Mutating an antibody Fv against a Richelia ferredoxin

Target, ferredoxin from Richelia: MSNINFINEKKEVVAATGANLRQKAIENGVGIYKIFGKMMNCSGCGQCGTCAVEILDGIENLSSPTEAENRLLRKKPANFRLACQTLVNGSVDVVTKP

Starting Fv, with heavy (HC) and light (LC) chains each numbered sequentially: VH: QVQLLESGAELARPGASVKLSCKASGYSFTYYEMQWVRQRPGQGLEWIGAIDPENGDTRYSQKFKGKATLTADTSSSTASMQLSSLASEDSAVYYCARGITLLKYWGQGTSVTVSS VL: DIQMTQSPSSLSASLGGKVTITCKANQDINKRIAWYQHKPGKGPRLLIYYADYLNSGISSRFSGSGSGRDYSFSISNLEPEDAATYYCLQYYDLPHTFGGGTKLEIK

The two are predicted to dock like this:
């Protein structure tokens, strides 16, 4: 089991290994989209970059960045991920709406 | 447990160079940047720069460009900083710290003393 | 570069008391501020990050607050071990910059 710590929301979510970060945020009432992203997102398909999150600890516990992430986040710090593209395999500290 | 173990104290003459090391353990070395910070006697903390050990990319504070050179050796999980053309104002304690943005784990510090 | 103005530069307080330290940034840093305790001969210890999030293993006597440009850090129920220098650090943009520090003495 993995702990997903949503720093901004001060919420800790327990997840099975391999859980999708976007899905776990939504299931637990953690908003991951800014206002425009709520209206213009791709519903988790990895096409738009609106589900970006910042990882403060536990990067090694996440699935490898996807090609979509490499393209959409190429100008962001290396600790940014797309929640819809990220599987959680251990404990992680996540800042939403960075 | 994440641990950053820095090399021992250095005593150097003006104009010399020193190389400080920071050996990392307890995490996957290439997943985080290593950053460097100094504290001169009686002064606060100053950011020097950062290195990404995955690809060797570096960033430097403008003040330390030409003074500091950061390297990383993934086979030994060790980040290093070379300080060149040492002067008395380079006497300080030098810290390594792990993080891409948040500096969560820190080494114990390496004292560098430059005296003629 | 982002400037962090930390105050006060020093203070003295009694056991069991409470102190508050402030840092003001010269621009919005969106809660990307960390607070460290620093004792001679040791590396800085992370206490609070993201303005108000308590680092794992840190006593709840430490707290933080703030947003935008204005941030505060407090220690309640002061203990002798709290004597140290405290720093804020903004990690919003490079170069990362520290506040000037606050030396806390316990009477």
């Amino acid at each position: 089991m993995s702990n997903i710590n949503f720093i901004n929301e001060k919420k800790e979510v327990v997840a099975a290994t391999g859980a999708n970060l976007r899905q776990k945020a939504i299931e637990n009432g953690v908003g991951i989209y800014k206002i425009f992203g709520k209206m213009m997102n791709c519903s988790g398909c990895g096409q738009c970059g609106t589900c970006a999150v910042e990882i403060l600890d536990g990067i090694e516990n996440l699935s490898s960045p996807t090609e979509a992430e490499n393209r959409l986040l190429r100008k962001k710090p290396a600790n940014f991920r797309l929640a819809c593209q990220t599987l959680v395999n251990g404990s992680v500290d996540v800042v939403t709406k960075p | 447990q994440v641990q950053l173990l820095e090399s021992g104290a250095e005593l150097a003459r003006p104009g010399a160079s020193v190389k400080l090391s920071c050996k990392a353990s307890g995490y996957s070395f290439t997943y985080y940047e290593m950053q460097w910070v100094r504290q001169r006697p009686g002064q606060g903390l100053e950011w020097i720069g950062a290195i990404d050990p995955e690809n060797g990319d570096t960033r430097y504070s403008q003040k330390f460009k030409g003074k500091a050179t950061l390297t990383a050796d993934t086979s030994s999980s060790t980040a290093s900083m070379q300080l060149s053309s040492l002067a008395s104002e380079d006497s300080a304690v030098y810290y390594c710290a792990r993080g891409i943005t948040l500096l969560k784990y820190w080494g114990q510090g390496t004292s560098v003393t430059v005296s003629s | 570069d982002i400037q962090m103005t930390q105050s006060p530069s020093s203070l003295s307080a009694s056991l069991g008391g409470k102190v508050t330290i402030t840092c003001k940034a010269n621009q919005d840093i969106n809660k990307r501020i960390a607070w460290y305790q620093h004792k001679p001969g040791k590396g800085p210890r992370l206490l609070i990050y993201y303005a108000d999030y308590l680092n794992s293993g840190i006593s709840s006597r430490f707290s933080g607050s703030g947003s935008g440009r204005d941030y505060s850090f407090s220690i309640s129920n002061l203990e002798p071990e709290d004597a140290a220098t405290y720093y804020c650090l903004q990690y919003y943009d490079l170069p990362h910059t520290f506040g000037g520090g606050t030396k806390l003495e316990i009477k």

All structures and binding outcomes here come from computational prediction, and none is measured in an experiment.

1. The mutant carrying HC Y31A, HC T101D, LC Y49F and LC Y50Q is predicted to bind far worse than its parent, the starting Fv, which stays. It has no reliable pose. In the parent, HC Y31 rests on target E60, HC T101 hydrogen-bonds to target E54 and N79, LC Y49 hydrogen-bonds to target D93, and LC Y50 covers target I7, N8 and V95. Lost rings, a lost hydroxyl or a new acid beside target E54 could each contribute.

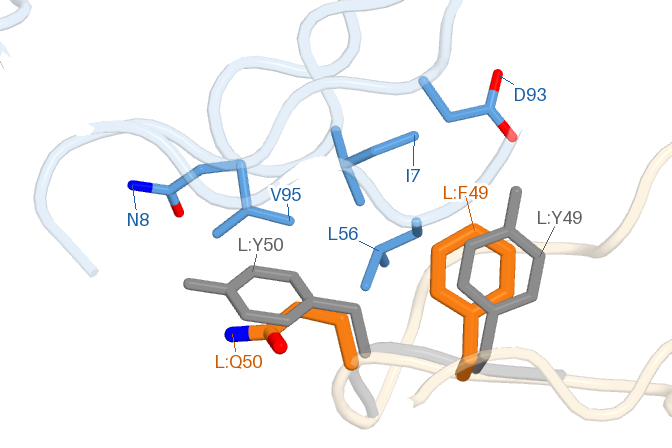
LC Y50Q and Y49F are placed on the parent's pose near target I7, N8, L56, D93 and V95, with old side chains gray, new ones orange and target residues blue. Throughout, dashed lines are the polar contacts of just the one model drawn; the text follows the consensus of the predictions, so the two can differ.

2. With HC Y32F, HC T101N, HC Y105N and LC D52E, predicted binding is far worse, and the parent is kept. HC Y32 originally hydrogen-bonds to target D57, E60 and the backbone of G58 and I59, which a phenylalanine side chain cannot do. The other mutations disturb hydrogen bonds from HC T101 and Y105 and the salt bridge from LC D52 to target K10. No dependable pose emerges to apportion blame.

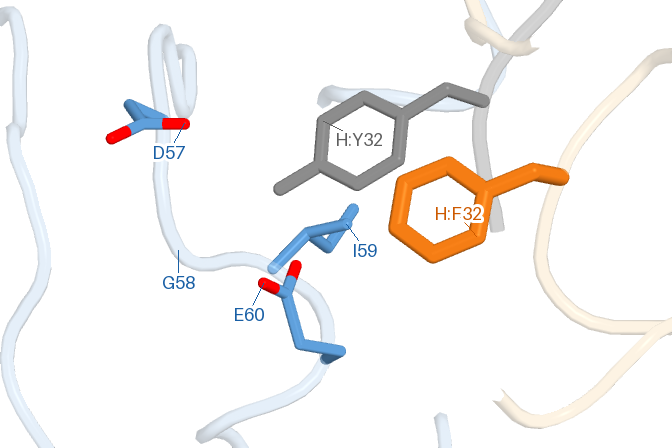
HC Y32F is shown with target D57, G58, I59 and E60.

3. HC Y27K with LC R32K is predicted to bind far worse and is dropped. In the parent, HC Y27 only grazes target E60, while LC R32 forms a salt bridge with target E54. Lysine keeps the charge but may lack arginine's reach and hydrogen-bonding geometry. The mutant's pose is uncertain, and the CDR-H1 lysine could also be responsible.

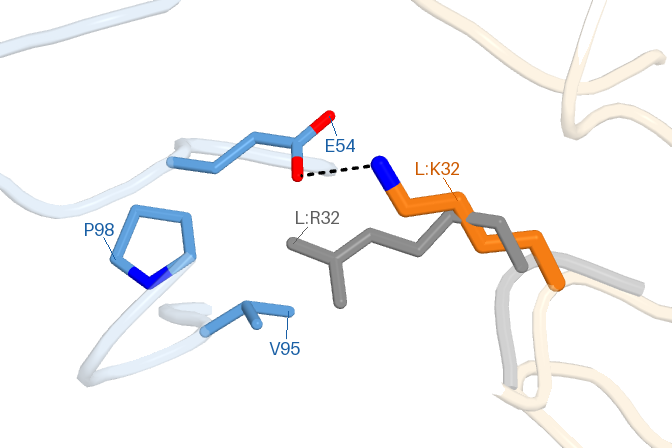
LC R32K is shown with target E54, V95 and P98.

4. Pairing LC Y91W with LC Y92E gives a mutant predicted to bind better, and it becomes the parent. In CDR-L3, Y91 brushes target L56, whereas W91 brushes target E54. Position 92 has no stable contact before or after. The larger indole may fill space more fully, but such faint contacts do not explain the gain.

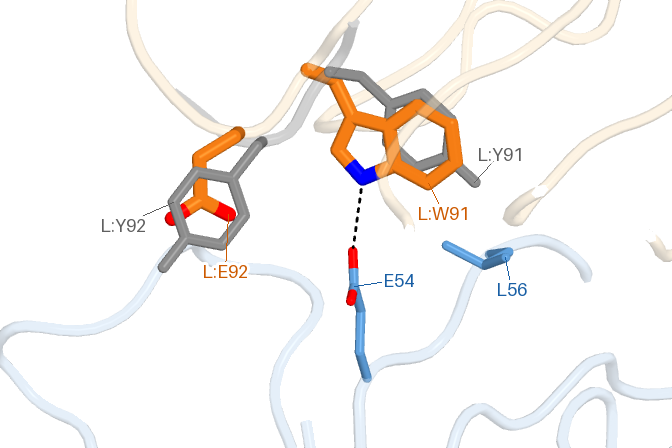
LC Y91W and Y92E are shown with target E54 and L56.

5. HC Y27R plus HC I100F is predicted to bind worse, so the parent stands. R27 gives up the light touch on target E60, while F100 sits against target A78 and N79 as isoleucine does. LC Y50 gains a hydrogen bond to target N8, but HC R98 loses its salt bridge with target D57, and HC T101 its hydrogen bond to target N79. Either mutation might unsettle CDR-H3.

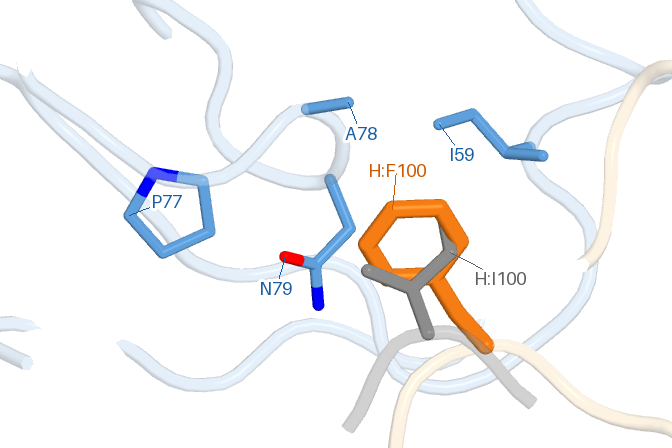
HC I100F is shown with target I59, P77, A78 and N79.

6. HC S28G, HC I100V, LC A51G and LC L94E together leave predicted binding about the same, and are not adopted. The shorter V100 still meets target N79 but no longer A78, suggesting that this contact with A78 is dispensable. G28 loses serine's faint contact with target E60. Neither LC position engages the target steadily in either form.

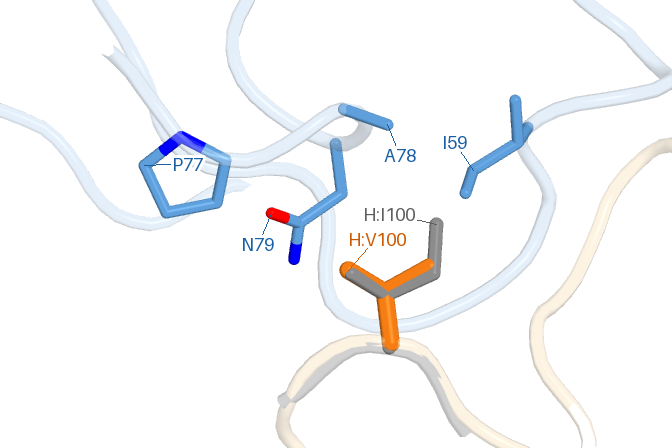
HC I100V is shown with target I59, P77, A78 and N79.

7. The mutant with HC S28G, Y31F, E33D and E54K is predicted to bind better and replaces the parent. F31 lies on target I59 and E60 just as tyrosine does, so the hydroxyl appears unnecessary. G28 again drops its slight contact, and HC positions 33 and 54 have no lasting contacts before or after. Elsewhere, LC W91 now packs against target L56. HC E54K might suit this acidic surface at long range, but no mutation can be credited alone.

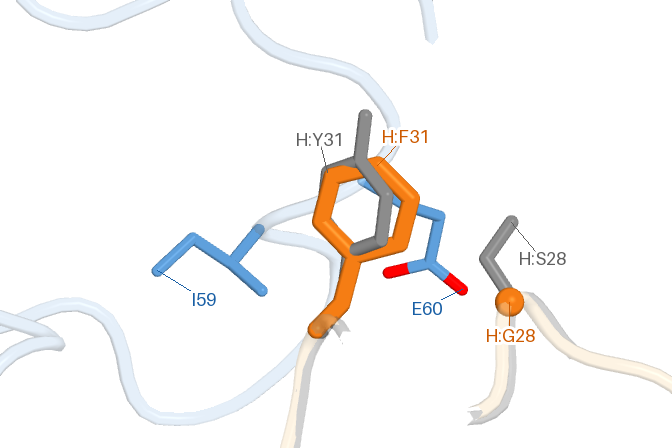
HC Y31F and S28G are shown with target I59 and E60.

8. Predicted binding is essentially unchanged by HC Y27E with HC T101S, and the parent remains. E27 skims target E60 like the tyrosine it replaces. S101 preserves the hydrogen bonds to target E54 and N79, suggesting that threonine's hydroxyl matters more than its methyl. Target D57 exchanges a hydrogen bond from HC Y32 for one from HC Y105, which also leans against it.

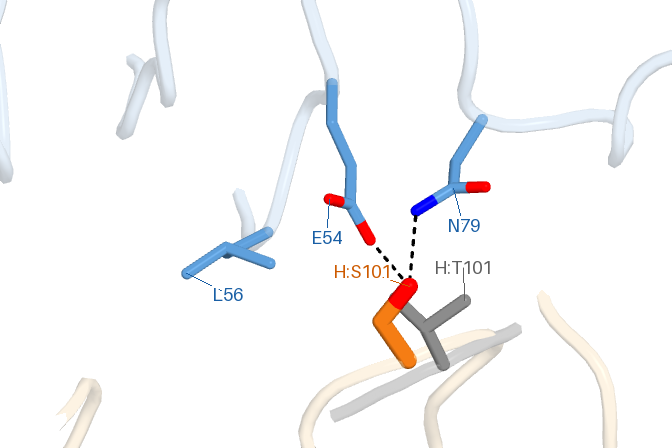
HC T101S is shown with target E54, L56 and N79.

9. LC L94E alone is predicted to bind about as well as the parent and is left behind. Neither leucine nor glutamate makes steady contact from this CDR-L3 position, which probably explains why adding a charge matters so little.

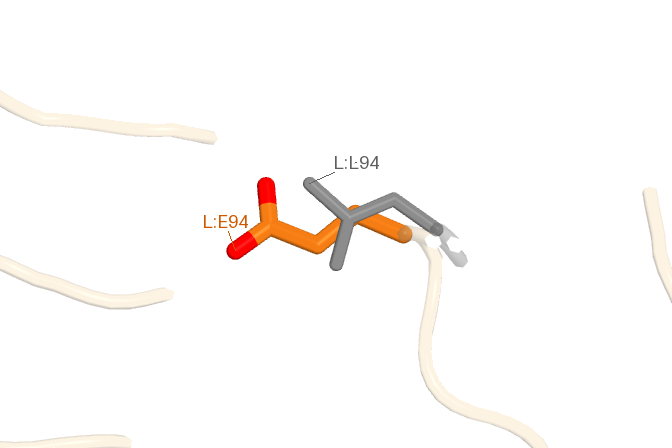
LC L94E is shown with no target residue near enough to draw.

10. Combining HC L102D and HC K104T makes predicted binding far worse, so the parent is retained. In the parent's CDR-H3, L102 rests on target L56, and K104 forms salt bridges with target D57 and D93. The mutant cannot be placed with confidence. Swapping a hydrophobic side chain for an acid while removing a positive charge plausibly costs both packing and attraction to the target's aspartates.

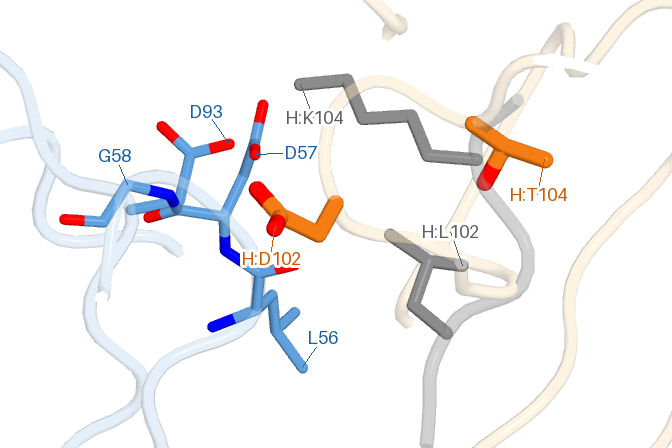
HC L102D and K104T are placed on the parent's pose near target L56, D57, G58 and D93.

11. HC R98H together with LC W91K is predicted to bind far worse and is discarded. Histidine, shorter and mostly neutral, loses R98's salt bridge with target D57. K91 keeps neither tryptophan's packing on target L56 nor its hydrogen bond to target E54. HC K104 also loses its bridge to target D93, and HC Y32 its hydrogen bond to target D57. New packing on target L56 by HC T101 and LC Y50 apparently cannot compensate.

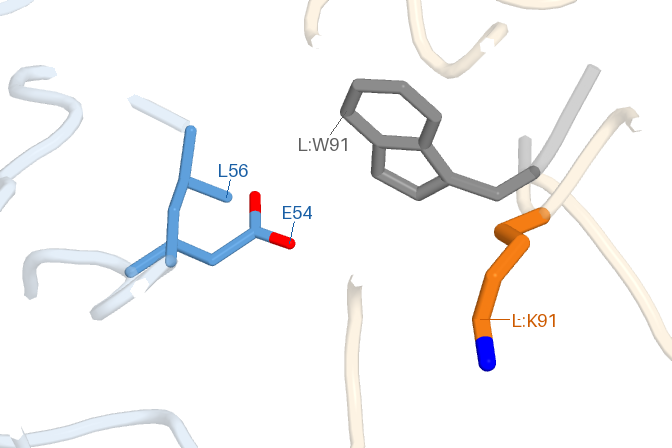
LC W91K is shown with target E54 and L56.

12. For HC D57G, LC I33L, LC A51G and LC H96Y, the prediction is much the same binding, and the parent carries on. None of these positions holds a contact with the target before or after mutation. Lying in a CDR does not by itself put a residue in the interface.

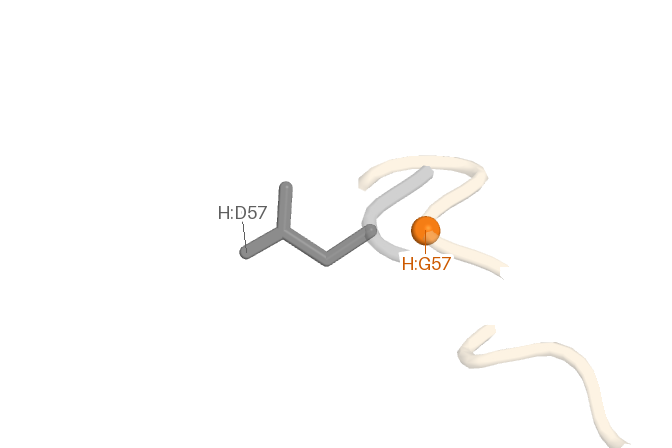
HC D57G is shown with no target residue within drawing range.

13. HC F31I is predicted to bind comparably to the parent and is not taken forward. Isoleucine covers target I59 and E60 as phenylalanine does, so hydrophobic bulk seems sufficient without a ring. LC Y50 gains packing on target L56, while hydrogen bonds from HC Y32 to target D57 and from HC T101 to target E54 disappear, as does HC K104's packing on target D57.

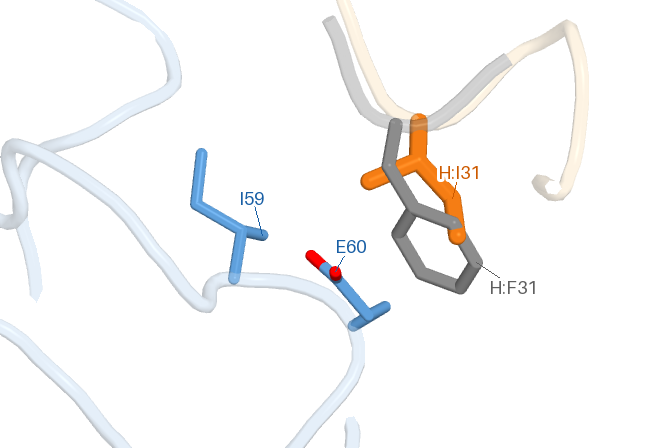
HC F31I is shown with target I59 and E60.

14. The mutant with HC R98Y, HC K104S, LC Y50F and LC D52E is predicted to bind far worse, leaving the parent in place. It yields no trustworthy pose. The HC mutations remove the charges that pair with target D57 and D93, a likely cause. However, LC F50 also lacks the hydroxyl that can bond to target N8, and LC E52 lengthens the salt-bridge partner of target K10.

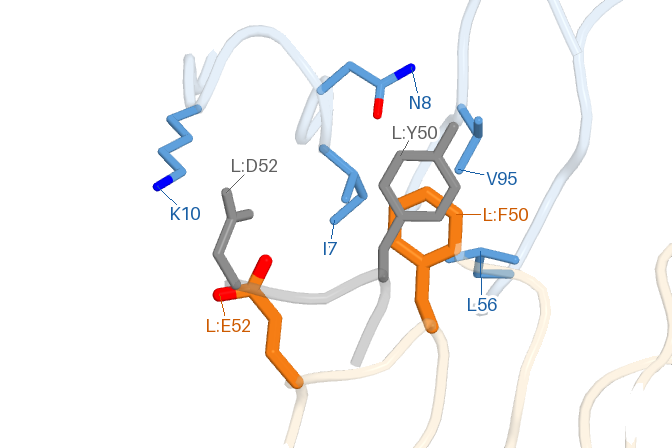
LC Y50F and D52E are shown with target I7, N8, K10, L56 and V95.

15. HC Y27F is predicted to bind better and becomes the parent. Either ring only grazes target E60, so the benefit is probably indirect, perhaps through the seating of CDR-H1. The HC G28 backbone gains a hydrogen bond to target E60, HC I100 shifts its packing from target A78 to I59, and LC Y50 reaches target L56. Hydrogen bonds from HC Y32 to target D57 and from HC T101 to target E54 are lost.

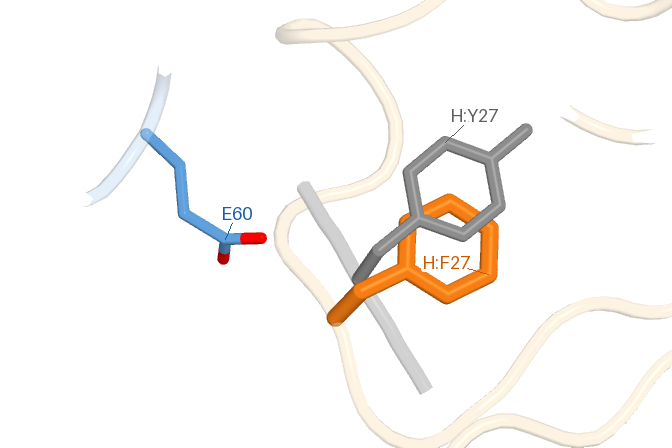
HC Y27F is shown with target E60.

The best design overall is mutant 15, predicted to bind far better than the starting Fv, with a confidently modelled interface. It carries HC Y27F, S28G, Y31F, E33D and E54K, plus LC Y91W and Y92E.

Its sequence: VH: QVQLLESGAELARPGASVKLSCKASGFGFTFYDMQWVRQRPGQGLEWIGAIDPKNGDTRYSQKFKGKATLTADTSSSTASMQLSSLASEDSAVYYCARGITLLKYWGQGTSVTVSS VL: DIQMTQSPSSLSASLGGKVTITCKANQDINKRIAWYQHKPGKGPRLLIYYADYLNSGISSRFSGSGSGRDYSFSISNLEPEDAATYYCLQWEDLPHTFGGGTKLEIK

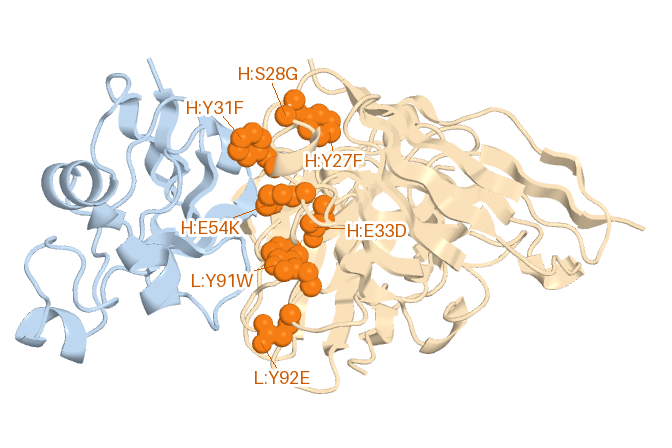
The whole final complex is shown with the target pale blue, the binder pale orange and side chains that differ from the start as orange spheres.

On this target, the predictions favor positive side chains facing the acids: HC R98 at target D57, HC K104 at target D57 and D93, and LC R32 at target E54. LC D52 supplies the opposite charge for target K10. They also favor hydroxyls at HC Y32 for target G58 to E60, at HC 101 (threonine or serine) for target N79, and at LC Y49 for target D93.

Aromatics at LC 49, 50, 53 and 91 cover the hydrophobic patch of target I7, L56 and V95. Phenylalanine or isoleucine suits HC 31, isoleucine or valine suits HC 100, and phenylalanine fares best at HC 27.

The predictions argue against removing the salt bridges, putting acids at HC 101 or 102, putting bases at HC 27, or trading the LC 50 and 91 rings for polar side chains. These warnings all come from combined mutations, so individual costs remain uncertain. The predicted gains come from leaving the charged anchors intact and adjusting the residues around them.